A protein surface that mixes oily side chains with charged ones asks a binder to cover the first kind without stranding the second away from water or a partner. This site on a Bacteroidota VapC family toxin, from a type II toxin-antitoxin system, is such a mixture: valine, leucine, methionine and aromatic rings lie among lysines, an arginine and acidic residues.

The target sequence: MARELILLDTSILIEYFRKENKKNSALYQLVSSEKYDFAISVITFYEVYIGVSEGQKEFWDKMFSKLIKVNFNTECAKTAVKIQKSLKNDNKMIAIPDLLIGATAKNYGYKIATKNVNHFERIPGLQIIQ

The starting binder, a nanobody: QVQLQESGGGLVQAGGSLRLSCAASGNTGSIIFMGWYRQAPGKEREFVAGILFGDTGYADSVKGRFTISRDNAKNTVYLQMNSLKPEDTAVYYCAARNSFRGRSYWGQGTQVTVSS

In silico complex, binder last:
Amino acid sequence: MARELILLDTSILIEYFRKENKKNSALYQLVSSEKYDFAISVITFYEVYIGVSEGQKEFWDKMFSKLIKVNFNTECAKTAVKIQKSLKNDNKMIAIPDLLIGATAKNYGYKIATKNVNHFERIPGLQIIQ
Amino acid sequence: QVQLQESGGGLVQAGGSLRLSCAASGNTGSIIFMGWYRQAPGKEREFVAGILFGDTGYADSVKGRFTISRDNAKNTVYLQMNSLKPEDTAVYYCAARNSFRGRSYWGQGTQVTVSS
């Protein structure tokens, strides 16, 4: 069977980079499970690379060369507007990068993997991989 | 396309050692993950050990007894299995993954039998 494609939030990649015991990272566990294929939002590309130092560049370039980057198009923007208005009305606002990433996942029908479950669970109808 | 060939299985007494090999051929330059899985009769296949971007990891049941290593020049991954127990009896499979999207490649498996 074809594996389900899921969207990795920025926090998954950062955890993998930082964690001393990589086996305990969510990314390692997701990859080794053999259950999923993976993509990232271009917003995640931005969030990672704005923080990349010279010593980290080879690591991130290698990883990102193997990742599919999902574009943030007009339909994603429309989805983000709808979510933002709903969250504002409920006084449940989240950081803009998380909003845009979540809107991307929802627009393409992907489940999301994240270390920030409490942020993404606020987005109506978005399914989160545990 | 990647082809995987396992070798090194066999029969060994408890407490003994075996070294499994998995040679990768074909389009191997982009492999991001190589790992070992095992399946005992009547059980689901389980993760044993793997290397993701050079970072190793082990299932709790084999940690401290098994060591995974890679020879990049030969595109070969090894599983050194020490202090073997009857519970380690299984068919061991090598798997490889080229990217975060697309099929994984699997070897045919090699039998490891650990007798009391």

Residues are numbered sequentially along each chain, not by an antibody scheme. Every structure here is a model, and every effect on binding is predicted from those models rather than measured. Each mutant is made from the best design so far, called the template.

## Phe33Tyr

The predicted effect of Phe33Tyr on binding is neutral, so the template stays. Either ring at this CDR1 position rests against target Val31 and Ser32, and the added hydroxyl finds no new partner.

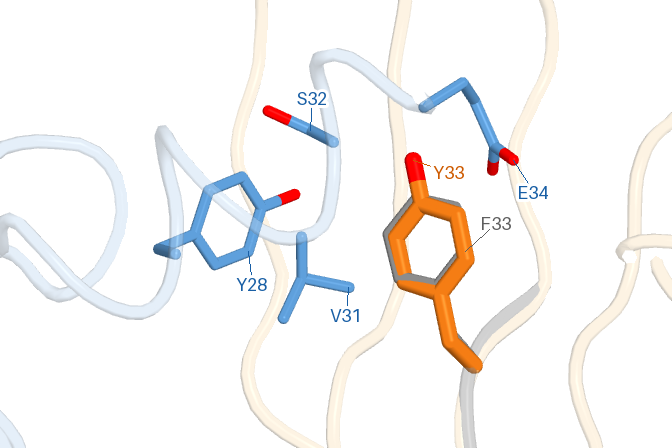
Phe33Tyr, with the old side chain in gray, the new one in orange, and target Tyr28, Val31, Ser32 and Glu34 in blue. Dashes in these pictures mark polar contacts in a single prediction; a bond that most other predictions lack is treated as absent in the text.

## Asn98Leu

With Asn98Leu in CDR3, the binder is predicted to bind more strongly, and it becomes the template. Both side chains only graze target Lys66, although the binder's neighboring Ser99 now settles against that lysine. The loop may sit differently, but the contacts offer little explanation.

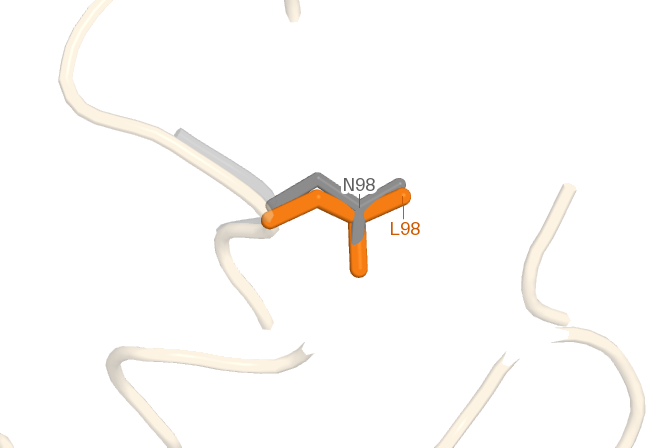
Asn98Leu, with no target residue near enough to draw.

## Phe33Leu + Phe53Ser + Phe100Val

Phe33Leu + Phe53Ser + Phe100Val is expected to leave the binder far less able to bind, and is dropped. The model cannot place it reliably. Each CDR loses a ring: Phe33 covered target Val31 and Ser32, Phe53 met target Lys62 and Met63, and Phe100 lay among target Val31, Phe38, Met63, Lys66 and Leu67. Lost hydrophobic burial is a likely cause, though no single swap can be blamed.

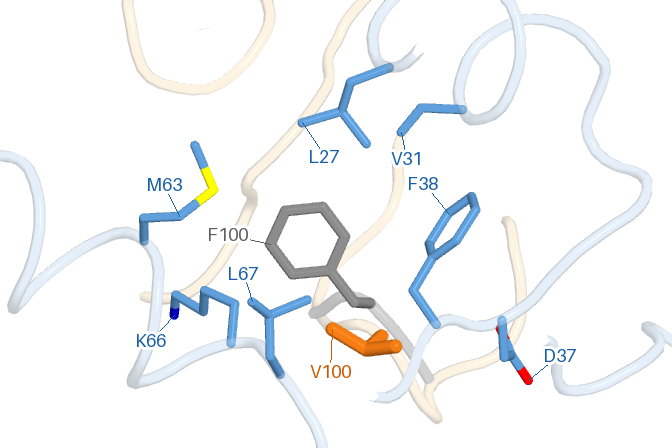
Phe100Val beside target Val31, Phe38, Met63, Lys66 and Leu67.

## Gly50Asp + Phe100Ile

Gly50Asp + Phe100Ile is modelled as a far worse binder than the template, with no dependable binding position. In CDR2, Gly50 made a backbone hydrogen bond to target Tyr28, and aspartate may force bulk and charge into that spot. Isoleucine keeps position 100 oily but lacks the flat ring. Either swap could be responsible.

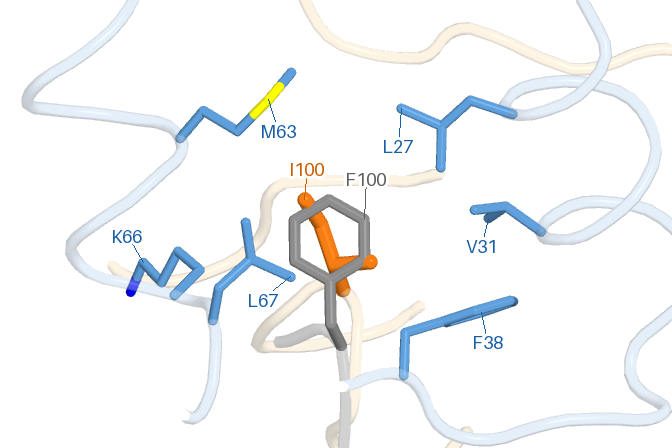
Phe100Ile laid onto the earlier design's pose, near target Val31, Phe38, Met63 and Leu67.

## Thr56Ile

Thr56Ile has a neutral computed effect and is not kept. This CDR2 threonine only brushes target Lys23 and Tyr28, and isoleucine brushes just Tyr28, so there seems to be little for an oilier side chain to bury.

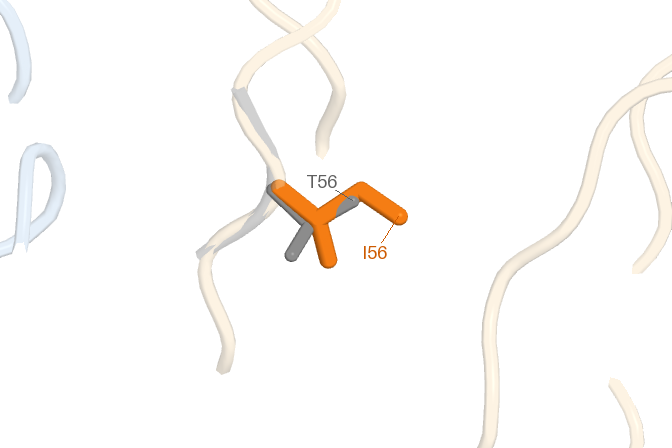
Thr56Ile, with no target residue within drawing distance.

## Arg97Lys

The Arg97Lys mutant is predicted to bind more weakly than the template. The CDR3 arginine formed a salt bridge with target Asp37, hydrogen-bonded to the backbone of target Tyr36 and leaned on target Phe38. Lysine trades these for contact with target Val31, while staying near the like charge of target Arg3. Positive charge alone appears insufficient: arginine's broad guanidinium group can reach several partners at once.

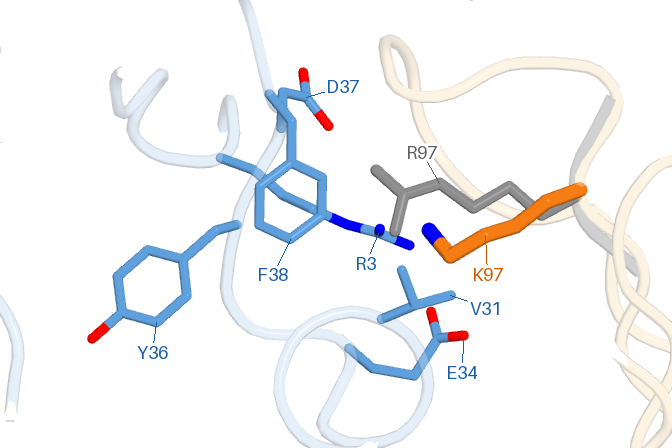
Arg97Lys among target Arg3, Val31, Glu34, Tyr36, Asp37 and Phe38.

## Asp55Arg + Gly57Glu + Ser104Thr

Asp55Arg + Gly57Glu + Ser104Thr is expected to leave the binder much less able to bind. Asp55 hydrogen-bonded to target Tyr16 and touched target Lys22; arginine instead bonds to the target backbone at Tyr16 and Lys19. Glu57 lies against target Tyr28 but loses glycine's backbone hydrogen bond to it. Thr104 preserves serine's bonds to target Arg3 and Glu34. The cost plausibly comes from CDR2, through the lost bond or a positive charge placed among lysines.

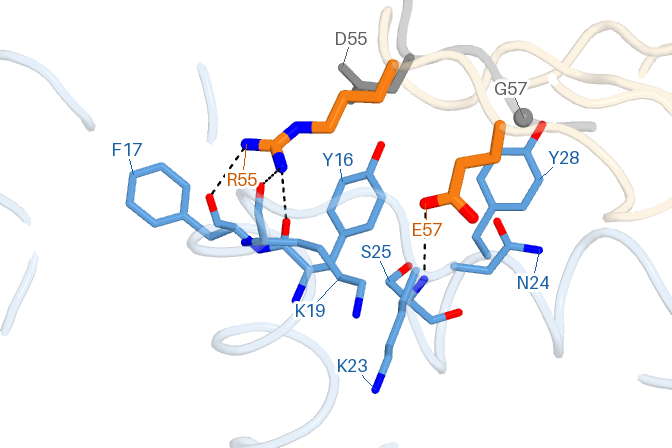
Asp55Arg and Gly57Glu near target Tyr16, Lys19, Lys23 and Tyr28.

## Leu52Phe + Ser104Thr

Leu52Phe + Ser104Thr is predicted to be as good a binder as the template, which stays. The larger CDR2 side chain adds contact with target Leu27, and Thr104 nestles against target Glu34, but the binder's Phe100 loses touch with target Val31. These changes may cancel. Tolerance of Thr104 here also points toward the CDR2 swaps as the previous mutant's problem.

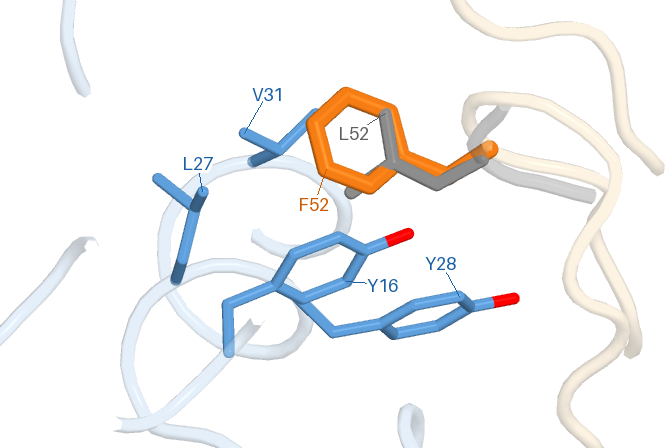
Leu52Phe with target Tyr16, Leu27, Tyr28 and Val31.

## Phe53Tyr

The predicted effect of Phe53Tyr is detrimental. The ring keeps its contact with target Met63 but loses target Lys62, and the binder's Lys63 now lies near the like charge of target Lys23. Accommodating the hydroxyl may shift the ring, and the binder with it.

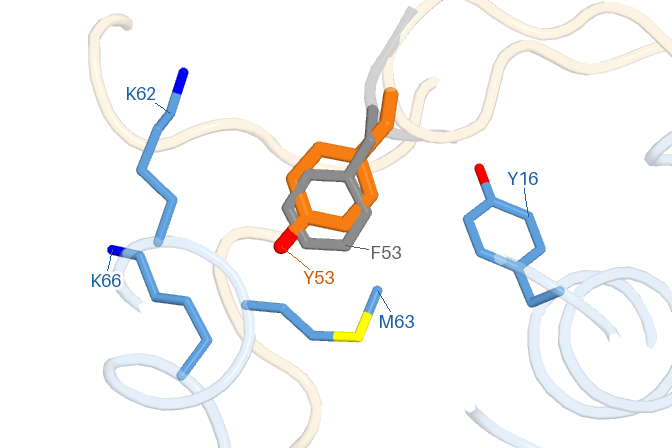
Phe53Tyr next to target Tyr16, Lys62, Met63 and Lys66.

## Phe33Tyr + Thr56Ile

With Phe33Tyr + Thr56Ile, the binder is computed to bind about as strongly as the template. Tyr33 still covers target Val31 and Ser32, and Ile56 remains at the fringe. Combining these individually neutral swaps reveals no cooperation.

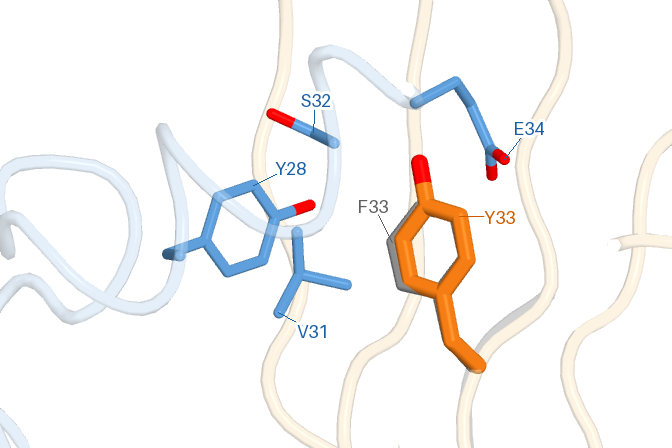
Phe33Tyr facing target Tyr28, Val31, Ser32 and Glu34.

## Ser30Trp + Phe33Arg + Gly102His

Ser30Trp + Phe33Arg + Gly102His is expected to leave the binder less able to bind. Trp30 engages target Lys66, and Arg33 gains a salt bridge with target Glu34. However, His102 gives up glycine's backbone bonds to target Arg3 and Asp37, and framework Phe47 comes off target Tyr28. New polar contacts must repay the cost of shedding water, so they may not offset those losses.

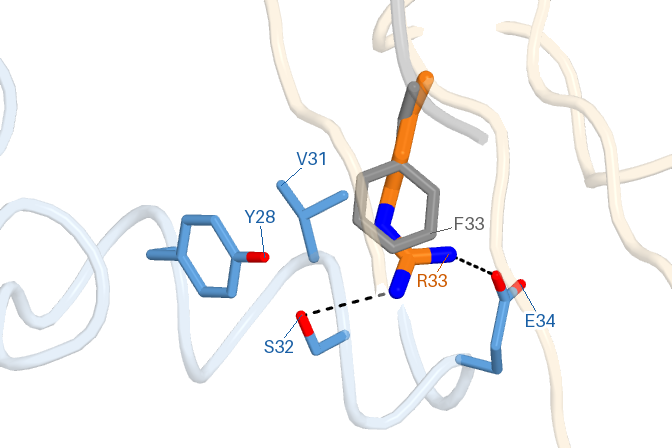
Phe33Arg alongside target Tyr28, Val31, Ser32 and Glu34.

## Met34Thr + Arg101Asp + Arg103Pro

Met34Thr + Arg101Asp + Arg103Pro is modelled as a better binder and becomes the template. Position 34 in CDR1 makes no lasting target contact either way. In CDR3, Asp101 keeps contact with target Ile68 but leaves target Asp37, while position 103 still only skims target Arg3. The binder's Phe100 exchanges target Met63 for Leu27.

These contacts do not clearly explain the gain. Removing arginines may ease repulsion from the target's basic residues, and proline may stiffen the loop, but neither effect is isolated.

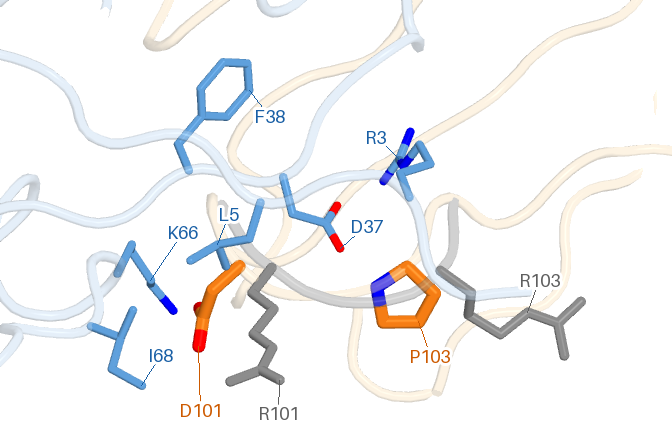
Arg101Asp and Arg103Pro near target Arg3, Asp37, Phe38, Lys66 and Ile68.

## Thr56Ile revisited

On the new template, the computed effect of Thr56Ile is again neutral, and it is not kept. Isoleucine still scarcely reaches target Tyr28.

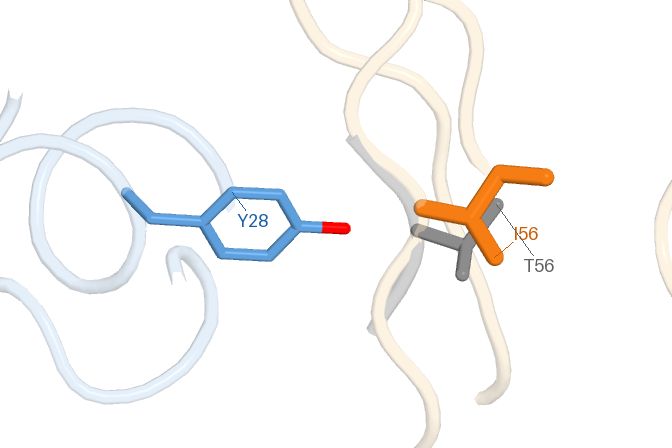
Thr56Ile with target Tyr28.

## Phe53Leu + Arg97Trp

Phe53Leu + Arg97Trp is predicted to bind far more weakly than the template, and no trustworthy complex emerges. Tryptophan is bulky and cannot replace arginine's salt bridge to target Asp37, while leucine removes the ring that met target Lys62 and Met63. Both may contribute.

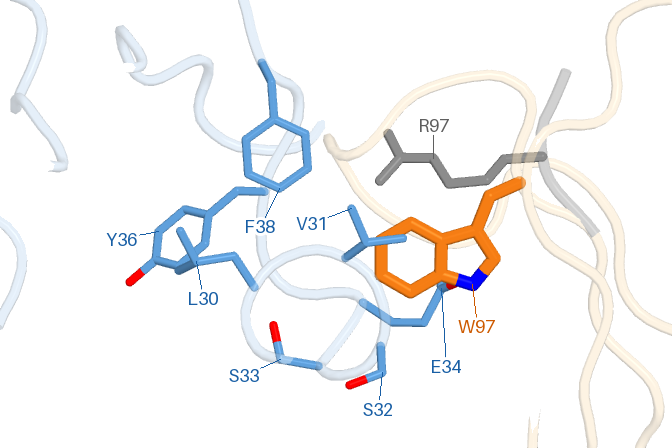
Arg97Trp laid onto the earlier design's pose, near target Val31, Glu34, Tyr36 and Phe38.

## Ile32Phe + Gly102Gln

Ile32Phe + Gly102Gln is expected to leave the binder better able to bind, and both swaps join the template. In CDR1, Phe32 lies against target Lys66 as isoleucine did, while Gln102 loses glycine's backbone bond to target Arg3. The new contacts are elsewhere: the binder's Ser30 and Phe53 engage target Lys66, and Arg97 adds a salt bridge to target Glu34, though some other packing is lost. The benefit may come from this resettling of the interface.

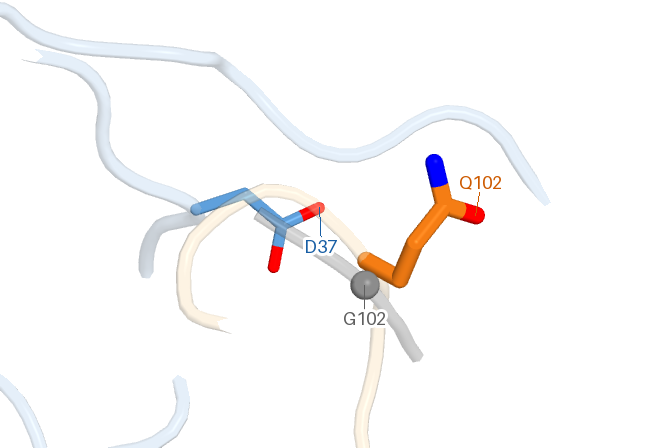
Gly102Gln beside target Asp37.

## Phe33Tyr + Thr56Ile + Gln102Ser

Phe33Tyr + Thr56Ile + Gln102Ser is predicted to be about as good a binder as the template, which is retained. Positions 33 and 56 keep their contacts, and serine, like glutamine, hardly meets target Asp37. Glutamine itself therefore seems dispensable at 102.

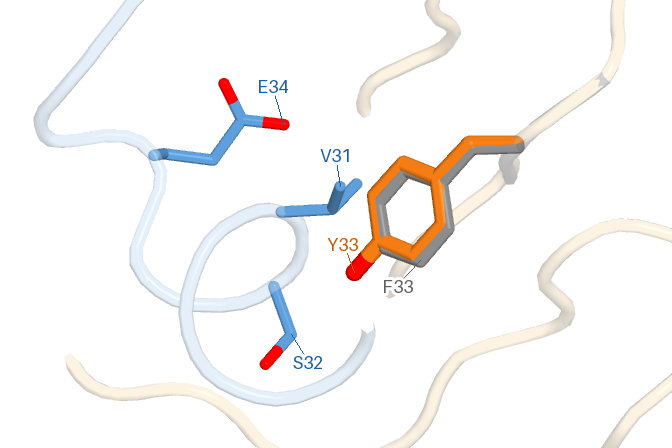
Phe33Tyr with target Val31, Ser32 and Glu34.

## Ser30Ile + Tyr58Ser + Phe100Leu

The modelled effect of Ser30Ile + Tyr58Ser + Phe100Leu is unfavorable. Leu100 holds on to target Phe38 and Leu67 but loses Val31 and Lys66. Binder positions 30 and 53 also let go of that lysine. Ser58 gains a backbone bond to target Lys23, which also pairs with the binder's Asp60, but this apparently does not compensate.

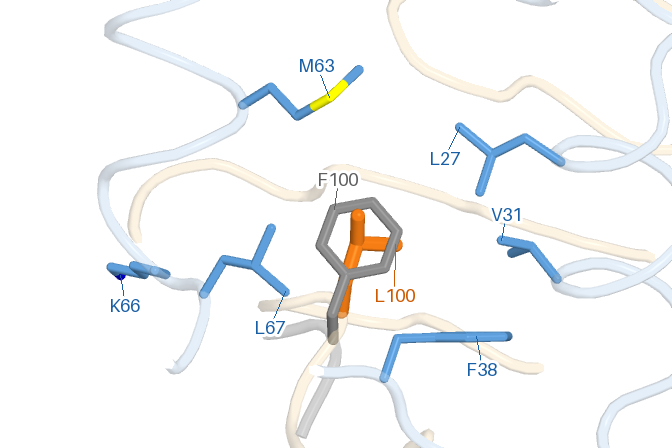
Phe100Leu among target Val31, Phe38, Lys66 and Leu67.

## Phe100Gln

With Phe100Gln alone, the binder is predicted to bind far more weakly than the template. Glutamine hydrogen-bonds to the target backbone at Phe38 and Lys66, but the ring's packing against target Val31, Lys66 and Leu67 disappears. The binder's Asp101 also loses its backbone pairing with target Phe38, and Arg97 its bridge to target Glu34. The ring seems both to fill a hydrophobic pocket and to position the surrounding loop.

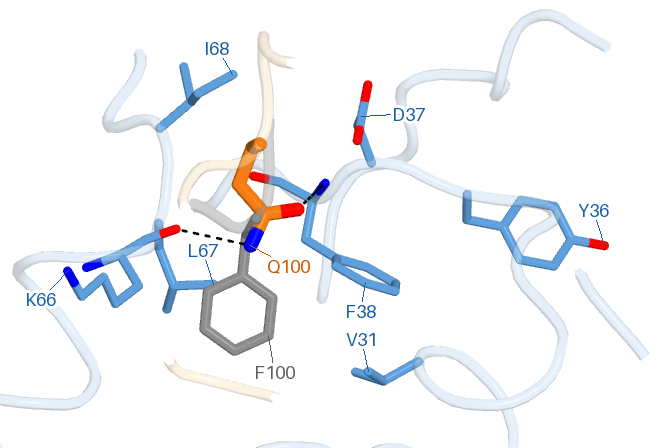
Phe100Gln near target Val31, Asp37, Phe38, Lys66, Leu67 and Ile68.

## What this target wants

The best design carries Ile32Phe + Met34Thr + Asn98Leu + Arg101Asp + Gly102Gln + Arg103Pro. It is predicted to bind far better than the start, with a confidently modelled interface.

Its sequence: QVQLQESGGGLVQAGGSLRLSCAASGNTGSIFFTGWYRQAPGKEREFVAGILFGDTGYADSVKGRFTISRDNAKNTVYLQMNSLKPEDTAVYYCAARLSFDQPSYWGQGTQVTVSS

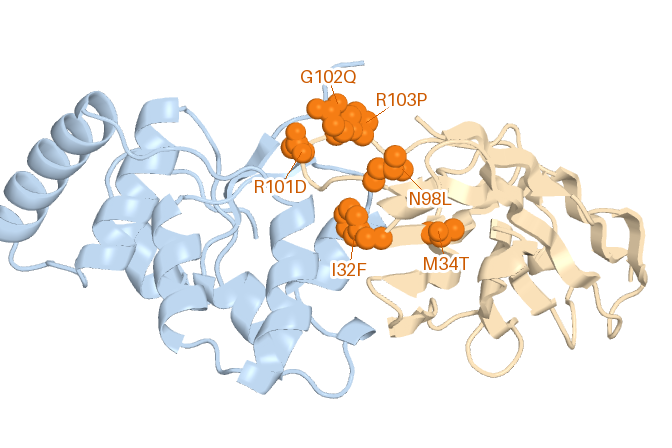
The final complex, with the target in pale blue, the binder in pale orange and the changed side chains as orange spheres.

The predictions favor a CDR3 with phenylalanine at 100, lying against target Val31, Phe38, Lys66 and Leu67, and a backbone that pairs with target Phe38. They favor arginine at 97 for target Glu34 and Asp37. In CDR2 they prefer phenylalanine to tyrosine at 53. They also support keeping Gly50, Asp55 and Gly57 by target Tyr16 and Tyr28, although those were only changed in combinations. Either phenylalanine or tyrosine serves at 33, while framework Tyr37, Phe47 and Trp106, never varied, cover target Tyr28, Ser32 and Glu34.

The predicted gains come from around this core: leucine at 98, and combinations that remove the arginines at 101 and 103 or set a ring at 32 against target Lys66. Isoleucine at 56 offers nothing. The changes to avoid, on these predictions, are a polar or smaller side chain at 100, replacing Arg97 even with lysine, and probably charged residues in place of the contacting CDR2 glycines.